# Nanobody design against a Paracoccus DUF2849 protein

The surface covered by this nanobody is a mostly helical patch on a DUF2849 domain-containing protein from an unclassified Paracoccus. All structures and binding effects described here are computed, and none is measured.

Target sequence, possibly one domain of the protein: MARATHHIVTASDLRSGEVVYLTARNDWSVRMCDAQVMDAPDAAAASLAWAELQQADIVGPYLTSVQVQQGHAAPDHFREAFRATGPSNRFHGKQERA

Starting nanobody: QVQLVEYGGGSVQAGGYLRLSCVASGSSFSSYLMGWYRQAPGKERELVASILNGSNINYADSVKGRFTISRDNAKNTVYLQMNSLKPEDTAVYYCAAMDYSTLRWSYWGQGTQVTVSS

A model of the two together, with the target as the first chain:
Amino acid sequence: MARATHHIVTASDLRSGEVVYLTARNDWSVRMCDAQVMDAPDAAAASLAWAELQQADIVGPYLTSVQVQQGHAAPDHFREAFRATGPSNRFHGKQERA
Amino acid sequence: QVQLVEYGGGSVQAGGYLRLSCVASGSSFSSYLMGWYRQAPGKERELVASILNGSNINYADSVKGRFTISRDNAKNTVYLQMNSLKPEDTAVYYCAAMDYSTLRWSYWGQGTQVTVSS
Repeated sequence: MARATHHIVTASDLRSGEVVYLTARNDWSVRMCDAQVMDAPDAAAASLAWAELQQADIVGPYLTSVQVQQGHAAPDHFREAFRATGPSNRFHGKQERA
Repeated sequence: QVQLVEYGGGSVQAGGYLRLSCVASGSSFSSYLMGWYRQAPGKERELVASILNGSNINYADSVKGRFTISRDNAKNTVYLQMNSLKPEDTAVYYCAAMDYSTLRWSYWGQGTQVTVSS
């Protein structure tokens, strides 16, 4: 059986440093579930090359493998799960007197 | 495996033009995503144009409208026509091909120098 490999393009937002994912609309989302999943190697290659040209918006684009859960990209290994939920993508409230 | 060799670099005055070519050998050229990268002194290597099967073509904003990437699969050759050259286009230009088993730019030429004087 063929090795079913699903890829998405991920990068860091140039200004905020947040982990971002390339969507099917050619924009960037902080949510992995919004990522365009690509199964064909030539489509993945073309999307990465396009992302590398978006130097005003993002830094360090690369292809990474993902699982697909109900039509959406989900992490397939620990490092990408950590990036998706790490401190840069979480709200940390400051406690203040009301 | 793919072996790549660039030709056509040189020195020109601003406003001039050059045409680079990249000749591939070894394997099935027509199925590769091909790109032209450049590296100016003190800067990181950057992609300037890419082409897949003649119909999927993309350019960096800094070269759009001035550079044209094309391929001739019968000659295993990729071209970069560079018009309206500016001093900031001065760099070593590299031809690259993507390795579909790793989805990375694994095949590179040795590069050709382009120098644009004002």

Residues are numbered sequentially along each chain, without an antibody scheme. Each trial edits the working design, the best so far, and is compared with it. The starting nanobody has no reliably predicted binding position.

## Trial 1

With S50Y, N56S and Y59F in CDR2, the model predicts greatly improved binding. The nanobody now docks, with its Tyr50 against target Ala49, Trp50 and Leu53. Its Ser56 and Phe59 only graze target Ala46 and Leu53, respectively. A broad ring plausibly suits this hydrophobic helix face, though no edit is tested alone. All three enter the working design.

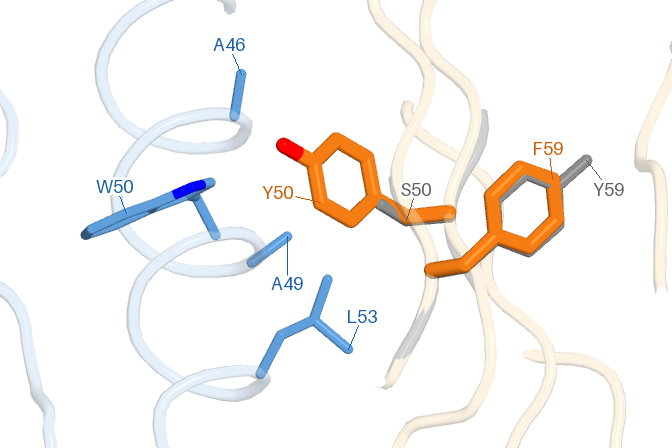
S50Y and Y59F beside target Ala46, Ala49, Trp50 and Leu53, with old side chains gray, new ones orange and target residues blue. Only one of the repeated predictions is pictured each time, with dashes for its possible hydrogen bonds; a bond that most other predictions lack is treated as absent in the text.

## Trial 2

Upon Y50I and M98F, the complex is predicted to form far less readily. Binder Tyr50 covers the helix and CDR3 Met98 rests on target Ala45, but the variant has no dependable placement. Losing the ring at 50 or crowding position 98 could be responsible.

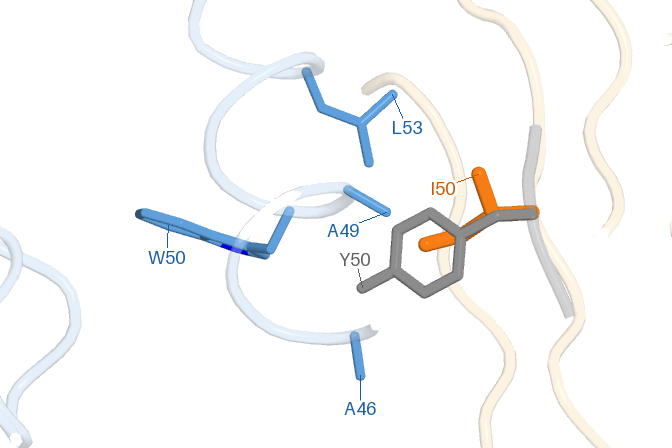
Y50I near target Ala46, Ala49, Trp50 and Leu53.

## Trial 3

Under F59I, the interface is expected to weaken. Either side chain just brushes target Leu53. Binder Tyr50 gains a hydrogen bond to the target's Ala46 backbone and Leu103 reaches target Ala45, while binder Leu33 loses target Ala46. These mixed shifts do not clearly explain the decline.

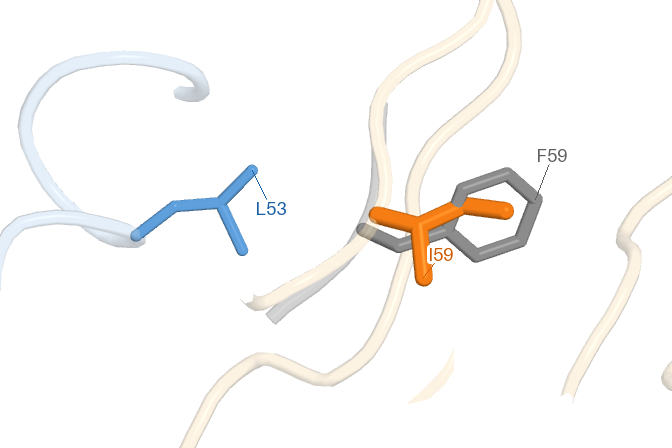
F59I beside target Leu53.

## Trial 4

The model output for L33M, F59I and L103D is severely impaired binding, with no trustworthy docking. In the working design, CDR1 Leu33 lies on target Ala45, Ala46 and Ala49, and CDR3 Leu103 meets target His7, Pro41, Ala44 and Leu63. Burying aspartate's charge there is probably costly, although the other edits may contribute.

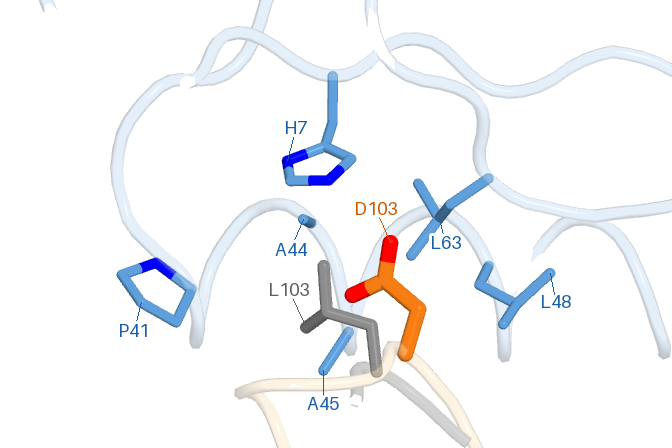
L103D laid onto the earlier design's pose, with target His7, Pro41, Ala44, Ala45, Leu48 and Leu63.

## Trial 5

After Y50F and M98L, the modelled complex forms about as readily. Binder Phe50 keeps tyrosine's contacts with target Ala49, Trp50 and Leu53, and Leu98 replaces methionine against target Ala45. This suggests that the ring at 50 matters more than its hydroxyl. Neither edit is carried forward.

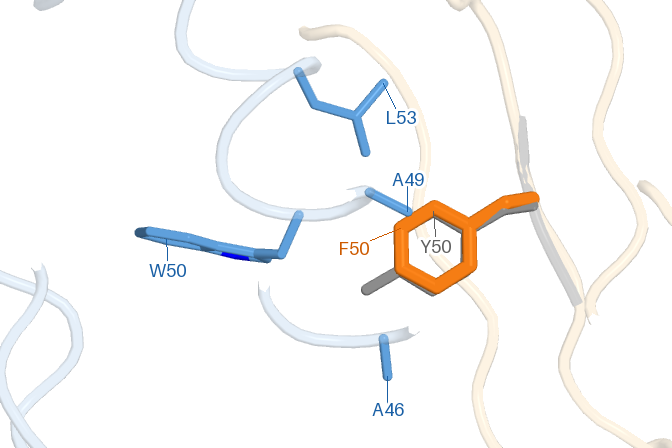
Y50F with target Ala46, Ala49, Trp50 and Leu53.

## Trial 6

Under L33I, Y50L and F59Y, the predicted interface becomes much weaker. Binder Leu33 and Tyr50 normally share the helix around target Ala49, with Phe59 at the margin, but the variant finds no settled position. Hydrophobicity alone may be insufficient at 50, though the edits cannot be separated.

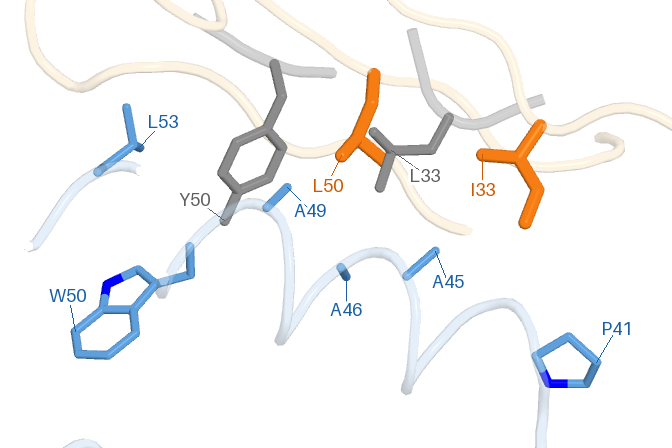
Y50L and L33I near target Pro41, Ala45, Ala46, Ala49, Trp50 and Leu53.

## Trial 7

For L33I and L52I, the model reports sharply impaired binding. Binder residue 33 keeps target Ala45 but loses Ala46 and Ala49, while CDR2 residue 52 moves from target Asp42 to Ala46. New contacts, from binder Leu47's backbone to target Gln55 and from binder Leu103 to target Ala45, do not compensate. Isoleucine branches nearer the backbone and may fit this helix less well.

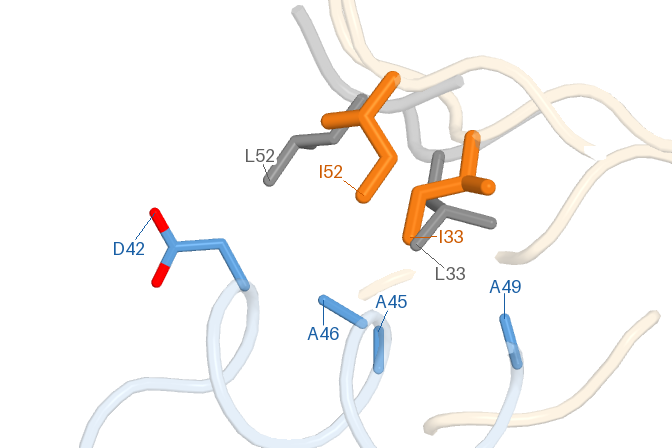
L33I and L52I with target Asp42, Ala45, Ala46 and Ala49.

## Trial 8

Upon L103Y, the complex is computed to form more readily. Like leucine, the new CDR3 tyrosine contacts target Pro41, Ala44 and Leu63, but it exchanges His7 for Ala45. Its flat ring probably lies better across these small helix side chains. The edit joins the working design.

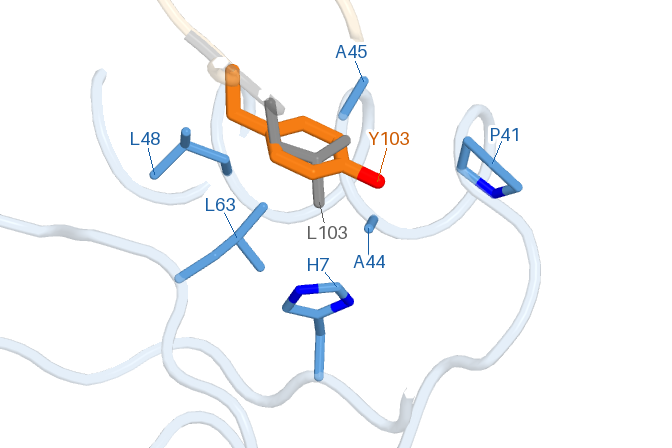
L103Y among target His7, Pro41, Ala44, Ala45, Leu48 and Leu63.

## Trial 9

With L33I, Y50T and Y103I, the interface is expected to be far weaker, and docking becomes uncertain. Both binder tyrosines give way to smaller, branched side chains. That likely sacrifices their broad packing, along with the hydrogen bond Tyr50 now makes to the target's Ala46 backbone.

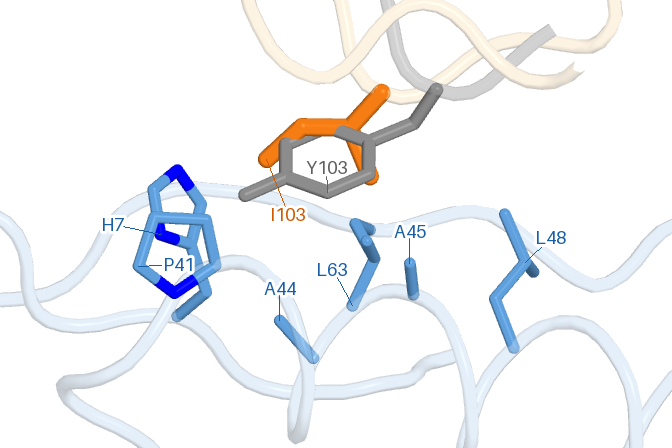
Y103I near target His7, Pro41, Ala44, Ala45, Leu48 and Leu63.

## Trial 10

The prediction for F59P and Y103W is greatly impaired binding, without a reliable arrangement of the two proteins. Tryptophan may be too large for the place binder Tyr103 occupies between target Pro41 and Leu63. Alternatively, proline may distort the binder's backbone where Phe59 grazes target Leu53.

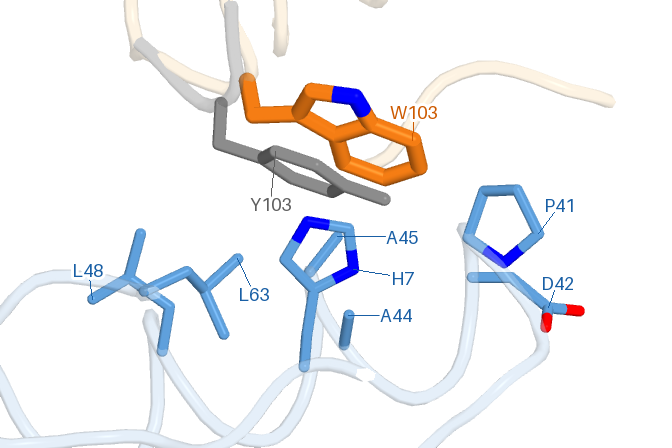
Y103W laid onto the earlier design's pose, with target His7, Pro41, Asp42, Ala44, Ala45, Leu48 and Leu63.

## Trial 11

Upon G54P and N58S in CDR2, the predicted complex forms more readily. Binder residue 54 has no lasting target contact either way. Asn58 rests on target Leu53, whereas Ser58 only skims Trp50 and Leu53, and binder Tyr50 gains packing against target Ala46. Proline may stiffen the loop, or serine may make room. Both edits enter the working design.

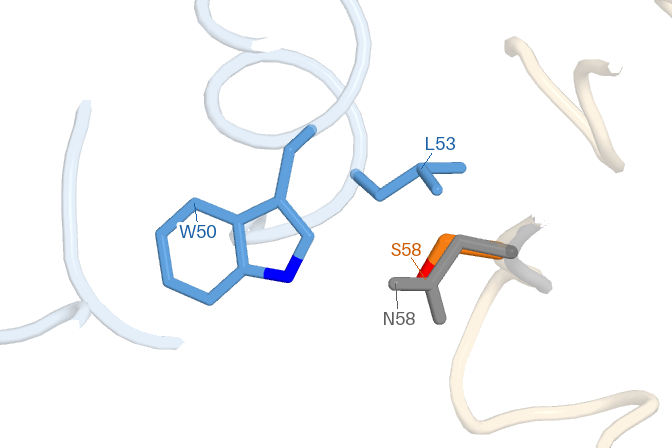
N58S beside target Trp50 and Leu53.

## Trial 12

Under Y50K, the modelled interface becomes much weaker, and the nanobody loses its defined position. This single edit isolates binder Tyr50, which covers target Ala46, Ala49, Trp50 and Leu53. Flexible, charged lysine is presumably a poor substitute for a ring on that nonpolar surface.

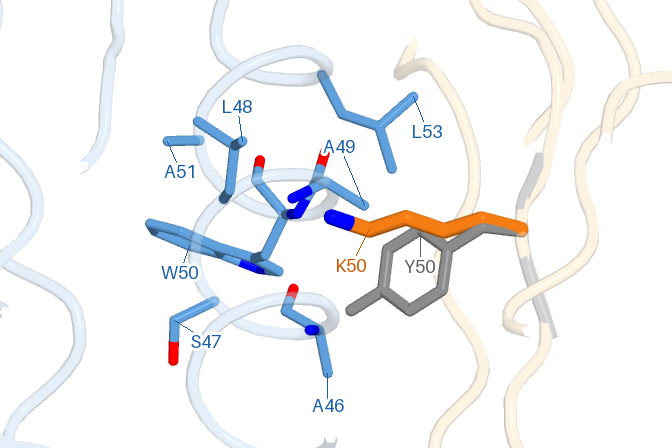
Y50K laid onto the earlier design's pose, with target Ala46, Ser47, Leu48, Ala49, Trp50, Ala51 and Leu53.

## Trial 13

The model output for Y50H and Y103R is heavily impaired binding, again with uncertain docking. Both binder tyrosines sit on hydrophobic patches, around target Ala49 and Ala44, respectively. Histidine's smaller, more polar ring and arginine's charge could each be a mismatch.

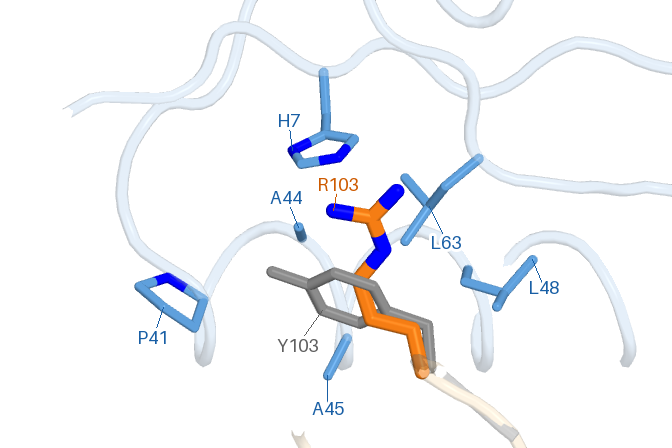
Y103R laid onto the earlier design's pose, with target His7, Pro41, Ala44, Ala45, Leu48 and Leu63.

## Trial 14

After M98L and Y100H in CDR3, the complex is predicted to form less readily. Binder residue 98 stays on target Ala45. Binder His100 keeps target Asp42 and Ala45 and adds a hydrogen bond to Asp42, but loses tyrosine's contact with Pro41. Since M98L is tolerated in trial 5, that lost packing is the likelier cause.

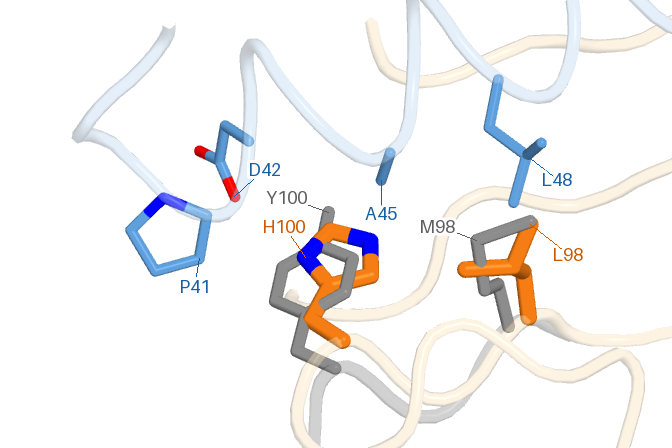
Y100H and M98L with target Pro41, Asp42, Ala45 and Leu48.

## Trial 15

Under L52F and S58R, the computed interface weakens greatly. Binder Phe52 meets target Asp42 as leucine does, while Arg58 presses on target Trp50 and gives up serine's light touch on Leu53. Extra bulk in CDR2 may be unwelcome, but the contacts do not explain so large a drop.

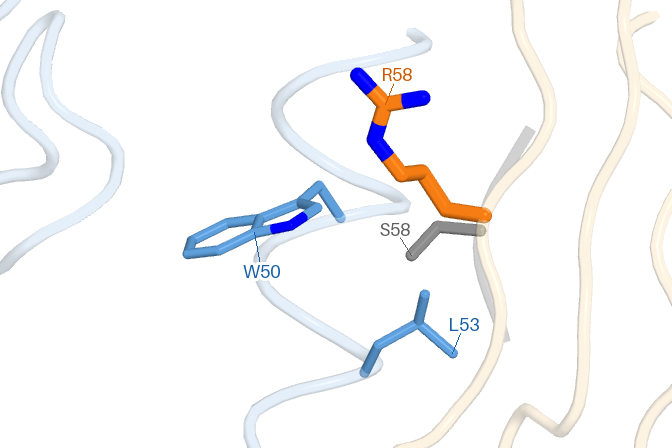
S58R beside target Trp50 and Leu53.

## Trial 16

For L52I and F59L, the model predicts impaired binding. Binder Ile52 adds target Ala46 to its Asp42 contact, and Leu59 still grazes target Leu53. Binder Tyr100, however, loses target Pro41, which suggests that changes in CDR2 can disturb packing by CDR3.

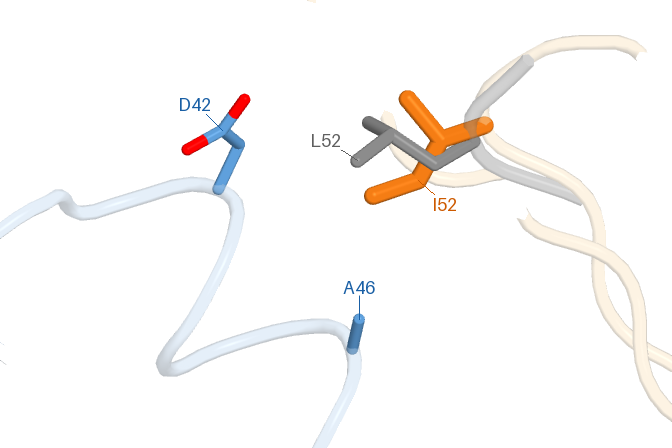
L52I with target Asp42 and Ala46.

## Final design

The best design comes from trial 11 and carries S50Y, G54P, N56S, N58S, Y59F and L103Y. Its interface is confidently modelled, and its predicted binding is far better than the start's.

Final sequence: QVQLVEYGGGSVQAGGYLRLSCVASGSSFSSYLMGWYRQAPGKERELVAYILNPSSISFADSVKGRFTISRDNAKNTVYLQMNSLKPEDTAVYYCAAMDYSTYRWSYWGQGTQVTVSS

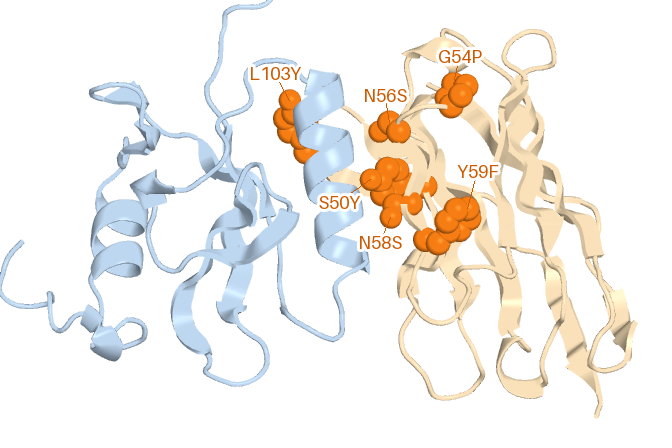
The whole final complex, with the target pale blue, the binder pale orange and side chains that differ from the start as orange spheres.

## What the target wants

The predictions favor nonpolar packing along the target helix from Pro41 to Leu53. Binder position 50 does best with a six-membered aromatic ring over target Ala49, Trp50 and Leu53, either tyrosine or apparently phenylalanine. In CDR3, tyrosine is preferred at 103, against target Pro41, Ala44, Ala45 and Leu63, and probably at 100, against Pro41, Asp42 and Ala45.

Around these rings, the favored binder keeps leucine at 33 and 52, methionine or leucine at 98, phenylalanine at 59, and Pro54 together with Ser58. Its framework Leu47 rests on target Ala49 and Leu53, and its Tyr37 and Trp105 hydrogen-bond to target Glu52, though these three positions are never varied.

The predictions argue against charge at binder positions 50 and 103, and against isoleucine at 33, 52 and 59. Of these warnings, only Y50K and F59I rest on single edits.